# Design review: a minibinder against a BolA family transcriptional regulator

The starting design is an 85-residue minibinder that lays one strand alongside a strand of its target, a BolA family transcriptional regulator.

Target sequence: MSTDPISGDAVAARLARVRAALADLSPSVLELIDESHRHEGHGGHRPGQLTHLRILIVSAAFAGQGRLARHRMVNGLLAAELTGGLHALAIEAKAPGE

Starting design: DAALRREFRRHLRENGGIFIRSVYRGREYMAFADRRTKVLYLYGPDTDIIYRNGGRPFTRRSAIRWLRRYYPEVDEADMEVEEKD

Predicted complex (target, then binder):
């Protein structure tokens, strides 16, 4: 029985952890888009890994929060992933009705 | 976003790096490459991006390249660039 990571498993596992972490914000919309392929040939790209992630998130938790605060809320929840090889987050964080 | 600009300029003074600001069609775009942490922040109308360059520092050229990759509408000629070692 092999335990070798393969590209599909590693990406899916990271996406699952990201969804679980962002669930703390109780989002009404949460879309995760793997953008790692857009950075092939860059120093940060690692084949078979989720390294560049675009996030669309709508949450009431963002109401009354400035852009830097929203950004810190999201990247704070994903700190383990950012330490573990997630190189970039492209974040679109909105309150309902925005 | 005056608070965001003030915060990035404070970090520029404290940590060094590269701060880029541009305005296109009344929309403000910013990039800040923090020399100490080696993190690049990109801010535009709808998207905020953190990018880590594998522990390597960003240069003026690479910060501009990343800003334009995500916001190709921003003309390099219209960028105000502040740098500190």
């Amino acid at each position: 029985m092999s335990t070798d990571p393969i590209s599909g498993d590693a990406v899916a596992a990271r996406l699952a952890r990201v969804r679980a972490a962002l669930a703390d914000l109780s989002p009404s919309v949460l879309e995760l888009i793997d953008e790692s392929h857009r950075h092939e040939g860059h120093g940060g790209h690692r084949p078979g890994q989720l390294t560049h992630l675009r996030i669309l998130i709508v949450s009431a938790a963002f109401a009354g929060q400035g852009r830097l605060a929203r950004h810190r809320m999201v990247n704070g929840l994903l700190a383990a992933e950012l330490t573990g090889g997630l190189h970039a987050l492209a974040i679109e964080a909105k309150a309902p009705g925005e | 976003d005056a608070a965001l600009r003030r915060e990035f300029r404070r970090h520029l003074r404290e940590n060094g790096g590269i701060f880029i600001r541009s305005v296109y069609r009344g929309r403000e775009y910013m990039a800040f490459a923090d020399r100490r942490t080696k993190v690049l922040y990109l801010y535009g109308p709808d998207t905020d991006i953190i990018y880590r360059n594998g522990g390597r520092p960003f240069t003026r050229r690479s910060a501009i390249r990343w800003l334009r990759r995500y916001y190709p509408e921003v003309d390099e000629a219209d960028m105000e660039v502040e740098e500190k070692d």

Binder D48, I50 and R52, in and around strand 4, form backbone hydrogen bonds with target I91, L89 and H87, respectively. Between them, binder I49 and Y51 rest on target A90 and A88. A target helix provides a second surface: its H71 meets binder Y41, D48 and I50, and its R67 meets binder Y43, G44 and D48. From binder helix 1, E7 leans on target L68 and forms a salt bridge with target R72.

All structures and binding effects here are computed from modeled interfaces, not measured. Each mutant is made from, and compared with, the working design, meaning the best so far.

## 1. T47Y

Binder T47, in the loop before strand 4, only grazes target R54, R67, I91 and E92. When T47Y is modeled, the stability of the complex is essentially unaffected. The tyrosine settles against target A90, which binder I49 already covers, so the ring may have little to add. T47 stays.

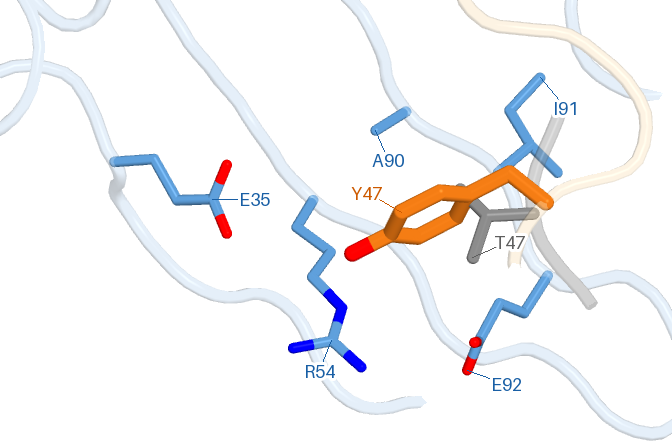
T47Y, with the old side chain in gray, the new one in orange, and target E35, R54, A90, I91 and E92 in blue. Only one of the repeated predictions is pictured each time, with dashes for its possible hydrogen bonds; only those that persist from model to model count as bonds in the text.

## 2. L4K

Binder L4, in helix 1, makes light contact with target L68. In our computational screen, L4K is predicted to weaken binding. The mutant cannot be placed reliably on the target, so its contacts are unknown. A positive charge may be unwelcome beside hydrophobic target L68 and positive target R67. L4 is retained.

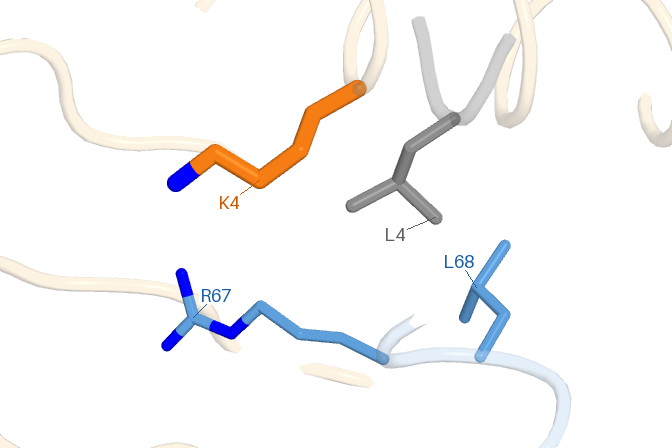
L4K, shown with target R67 and L68.

## 3. I50V

Binder I50, in strand 4, lies against target H71 and pairs its backbone with target L89. With I50V, predicted binding comes out about equal to that of the working design. The shorter valine loses the H71 contact but keeps the backbone hydrogen bond, which suggests that strand pairing matters more here than side-chain reach. I50 stays.

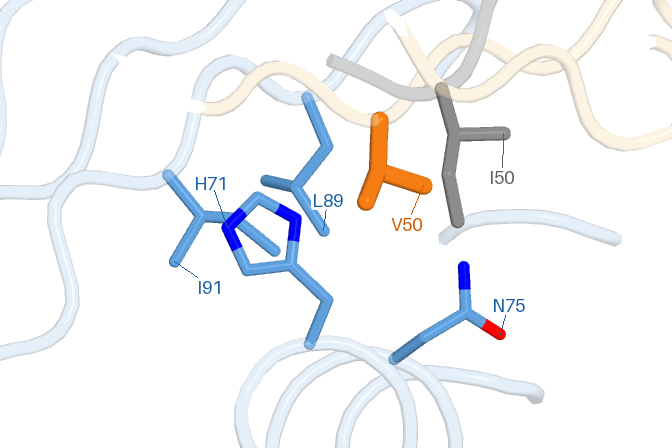
I50V, shown with target H71, N75, L89 and I91.

## 4. R52N

Binder R52, in the loop after strand 4, shares a backbone hydrogen bond with target H87. When R52N is modeled, the complex is about as stable as before. Asparagine only brushes H87, while binder L4 gains contact with target R67, and binder E7 with target G66 and A69. These gains may offset the lost bond. The substitution is not kept.

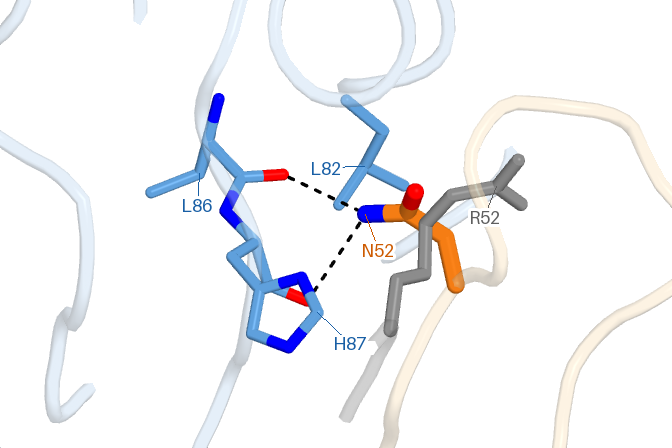
R52N, shown with target L82, L86 and H87.

## 5. R56L

Binder R56 sits in a loop and has no lasting contact with the target. In our computational screen, R56L is predicted to leave binding about unchanged. Leucine finds no partner either, so the position probably lies too far from the interface for its charge to matter much. R56 stays.

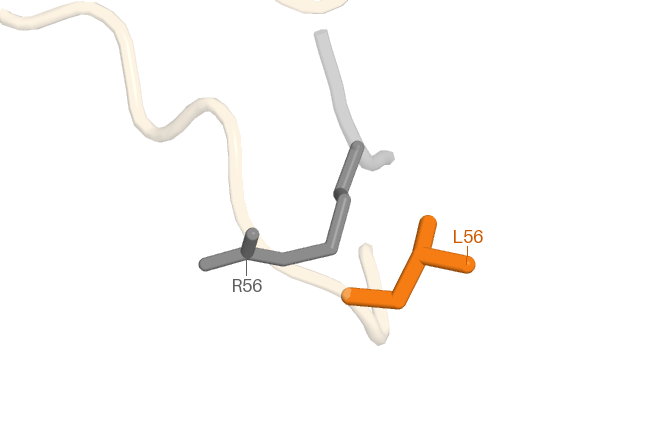
R56L, with the old binder laid onto the new pose and no target residue close enough to draw.

## 6. Y51V

Binder Y51, in strand 4, rests on target A88. With Y51V, predicted binding comes out stronger than for the working design. Valine only skims target H87 and A88, but binder I50 now packs against target L89, and binder R69 touches and hydrogen-bonds to target H42. A compact, beta-branched residue suits a strand and may let its neighbors seat more closely. Y51V is carried forward.

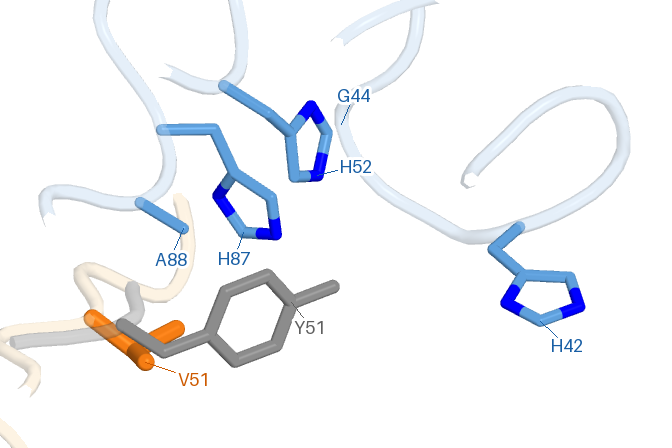
Y51V, shown with target H42, H52, H87 and A88.

## 7. Y70N

Binder Y70, in helix 2, lightly touches target H39, H52 and A88. When Y70N is modeled, the complex is destabilized. The small, polar asparagine keeps no steady contact with the target. The tyrosine ring may fill space at the interface edge or support the binder's own fold, contributing more than its faint contacts suggest. Y70 stays.

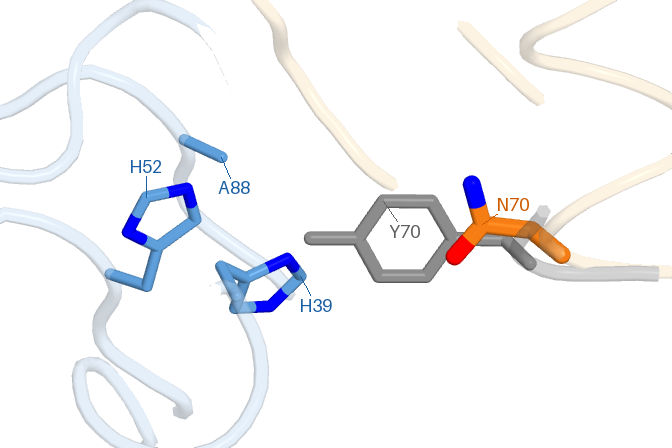
Y70N, shown with target H39, H52 and A88.

## 8. I50E

In the working design, binder I50 lies against target N75 and L89 and keeps its backbone bond to L89. In our computational screen, I50E is predicted to leave binding roughly unchanged. Glutamate preserves that bond, rests on target H71, and hydrogen-bonds to target H71 and N75, while binder R52 loses contact with target L82. The polar bonds may compensate for lost hydrophobic packing, and, as with valine, the strand pairing survives. I50 is retained.

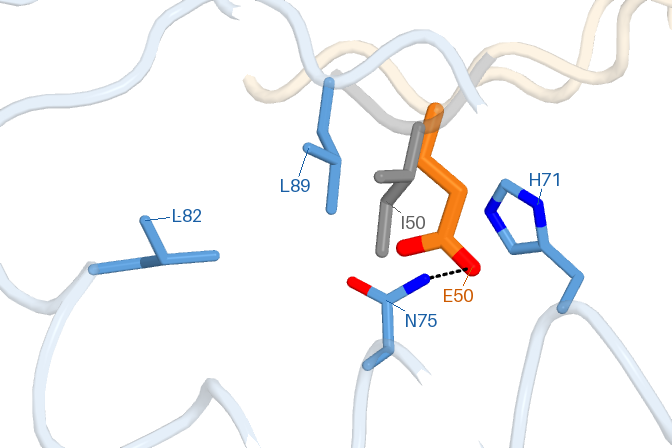
I50E, shown with target H71, N75, L82 and L89.

## 9. Y70L

This mutant puts leucine in place of binder Y70, the ring that grazes target H39, H52 and A88. With Y70L, predicted binding comes out weaker than for the working design. Leucine makes no lasting target contact, although binder Y43 gains packing against target H71, and binder V51 against target H87. Since a polar and a hydrophobic replacement both fall short, tyrosine's length or aromatic shape probably matters. Y70 stays.

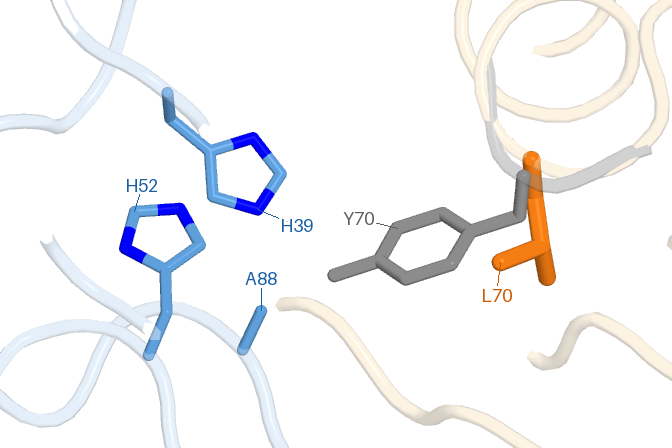
Y70L, shown with target H39, H52 and A88.

## 10. Y43F

Binder Y43, in strand 3, leans on target R67. When Y43F is modeled, the complex is stabilized. The ring now reaches target L68 and H71 as well as R67, and the backbone of binder D48 gains a hydrogen bond to H71, though binder E7 slips off L68. Removing the hydroxyl probably lets the ring settle against the target helix without burying a polar group. Y43F joins Y51V in the working design.

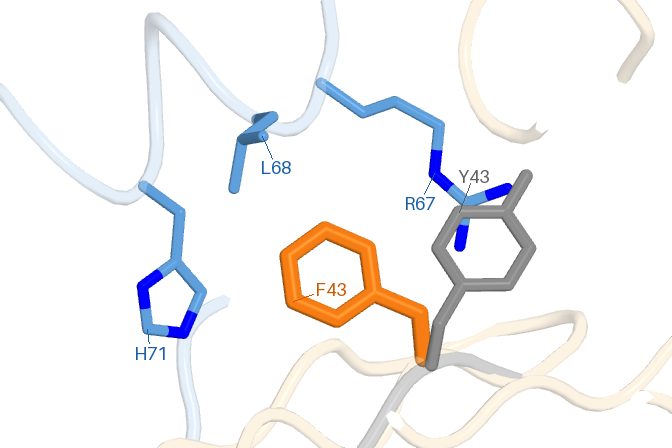
Y43F, shown with target R67, L68 and H71.

## 11. G44P

Binder G44, in the loop after strand 3, hydrogen-bonds through its backbone to target R67. In our computational screen, G44P is predicted to weaken binding. Proline only grazes R67, and hydrogen bonds from binder T47, D48 and R69 to target R54, H71 and H42, respectively, disappear. Binder L4 and E7 gain contacts around target G66 and R67, apparently too little to compensate. The rigid proline likely forbids a loop shape that glycine allows. G44 stays.

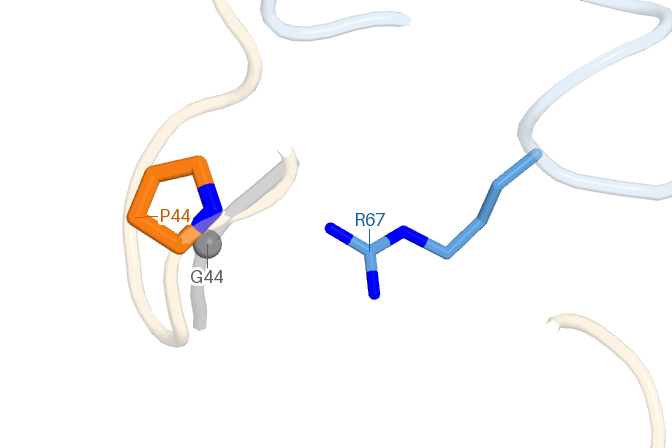
G44P, shown with target R67.

## 12. I49Y

Binder I49, in strand 4, covers target A90. With I49Y, predicted binding comes out about equal to that of the working design. Tyrosine covers the same alanine, which probably offers little extra surface to a larger side chain. Elsewhere, binder L4 and E7 gain packing around target G66 to L68, while binder T47 and D48 lose hydrogen bonds to target R54 and H71. I49 is retained.

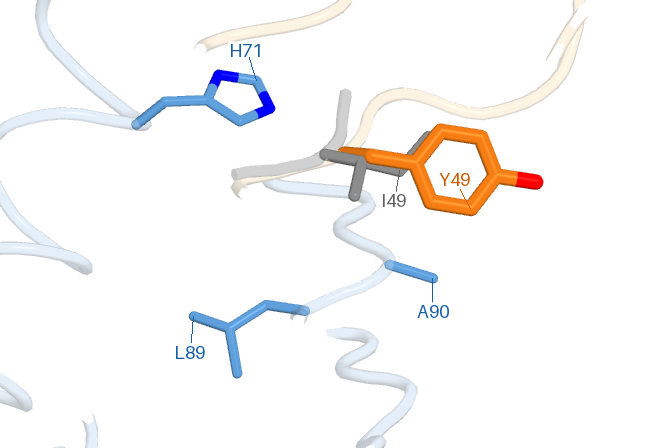
I49Y, shown with target H71, L89 and A90.

## 13. R69K

Binder R69, in helix 2, hydrogen-bonds to target H39 and H42 and rests against H42. When R69K is modeled, stability is essentially unaffected. Lysine gives up H42 but bonds to and packs against H39, and binder E7 regains target L68. Either long hydrogen-bond donor seems able to serve this histidine-rich patch. R69 stays.

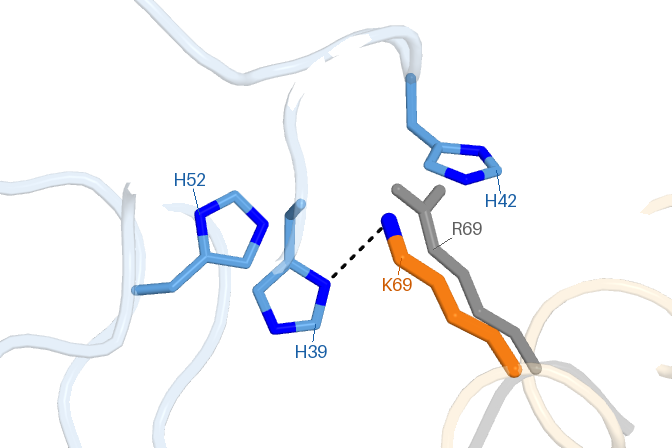
R69K, shown with target H39, H42 and H52.

## 14. L4F

Binder L4 now makes glancing contact with target R67 and L68. In our computational screen, L4F is predicted to leave binding about unchanged. Phenylalanine packs against both, and binder T47 and D48 gain contacts with R67. However, binder F43 loses target L68 and H71, and D48 loses its backbone bond to H71. The new ring seems to redistribute contact along the target helix without a net gain. L4 stays.

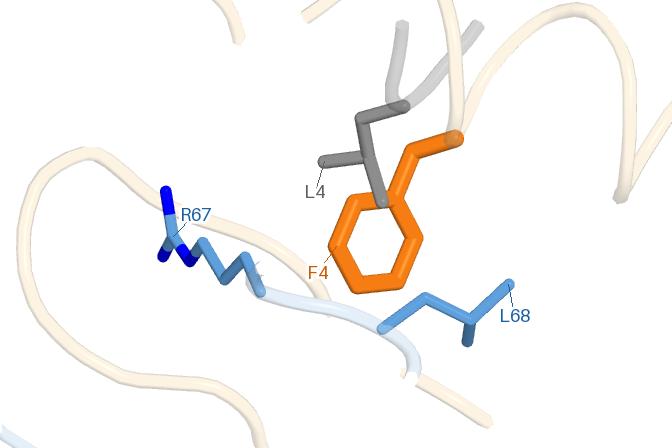
L4F, shown with target R67 and L68.

## 15. R52S

Binder R52 now rests on target L82 and holds target H87 through backbone hydrogen bonds. With R52S, predicted binding comes out stronger than for the working design. Serine keeps these contacts and adds a hydrogen bond to the L82 backbone. Binder L4 and E7 gain contacts along target R67 to A69, while binder T47 loses target R54 and A90, and binder D48 loses its backbone bond to target H71.

The short hydroxyl side chain probably reaches the target backbone without disturbing the H87 pairing. Asparagine loses that pairing, although it is tested in an earlier background. R52S is carried forward.

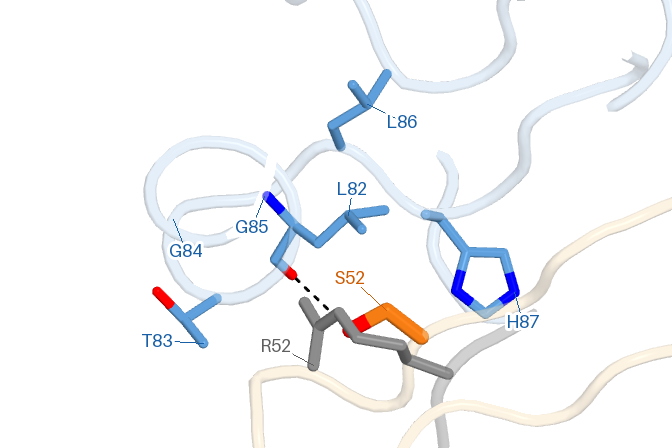
R52S, shown with target L82, T83, L86 and H87.

## 16. F8L

Binder F8, in helix 1, lies against target L68. When F8L is modeled, the complex is stabilized. Leucine keeps that contact, and binder T47 gains a hydrogen bond to target R54 and packing against target A90 and I91. Meanwhile, binder F43 loses target R67 and L68, and binder G44 loses its bond to R67. The smaller side chain may let the binder settle differently, but these mixed changes do not clearly explain the gain. F8L is kept.

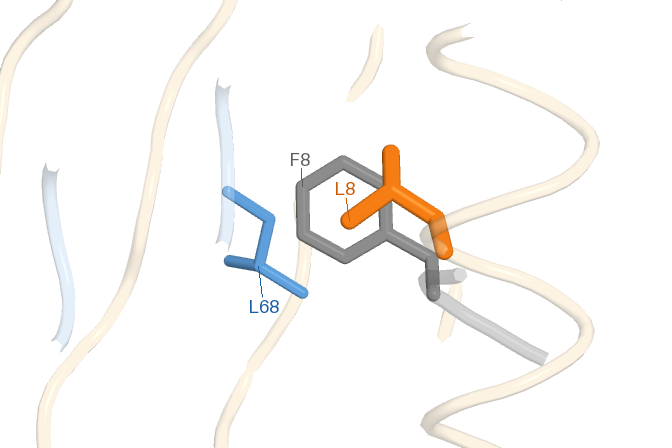
F8L, shown with target L68.

## The final design

The best design overall is F8L/Y43F/Y51V/R52S. It is predicted to bind far better than the start, and its interface is modeled with confidence.

Final sequence: DAALRRELRRHLRENGGIFIRSVYRGREYMAFADRRTKVLYLFGPDTDIIVSNGGRPFTRRSAIRWLRRYYPEVDEADMEVEEKD

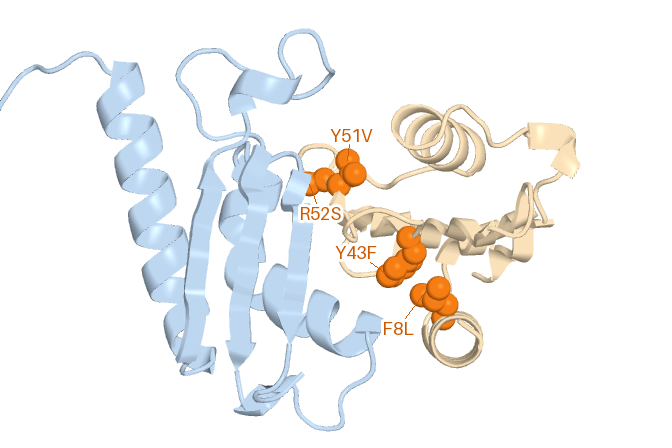
The whole final complex, with the target in pale blue, the binder in pale orange, and the F8L/Y43F/Y51V/R52S side chains as orange spheres.

## What this target wants from a binder

The predictions favor an intact backbone pairing of binder D48, I50 and S52 with target I91, L89 and H87. Along this stretch, they prefer a compact valine at binder position 51 and a serine at 52 that can bond to the backbone of target L82. Binder positions 47, 49 and 50 are more permissive: tyrosine at 47 or 49, and valine or glutamate at 50, make little predicted difference.

On the target helix, the predictions favor well-fitted hydrophobic side chains, with binder L8 against target L68 and binder F43 against target H71. Polar contacts surround these in the final model. Binder D1 and D48 form salt bridges with target R67, binder E7 bonds to the backbone of target R67 to A69, and binder Y41 bonds to target N75. Binder H11 adds packing against target L68 and R72, and binder W66 against target H87. No mutant tests these supporting residues, so their value is inferred from structure alone.

The predictions argue against lysine at binder position 4, proline in place of binder G44, and asparagine or leucine in place of binder Y70, however light its contacts look. New aromatic rings bring no predicted gain at the positions tried, so the favored binder keeps its strand pairing and relies on close fit more than added bulk.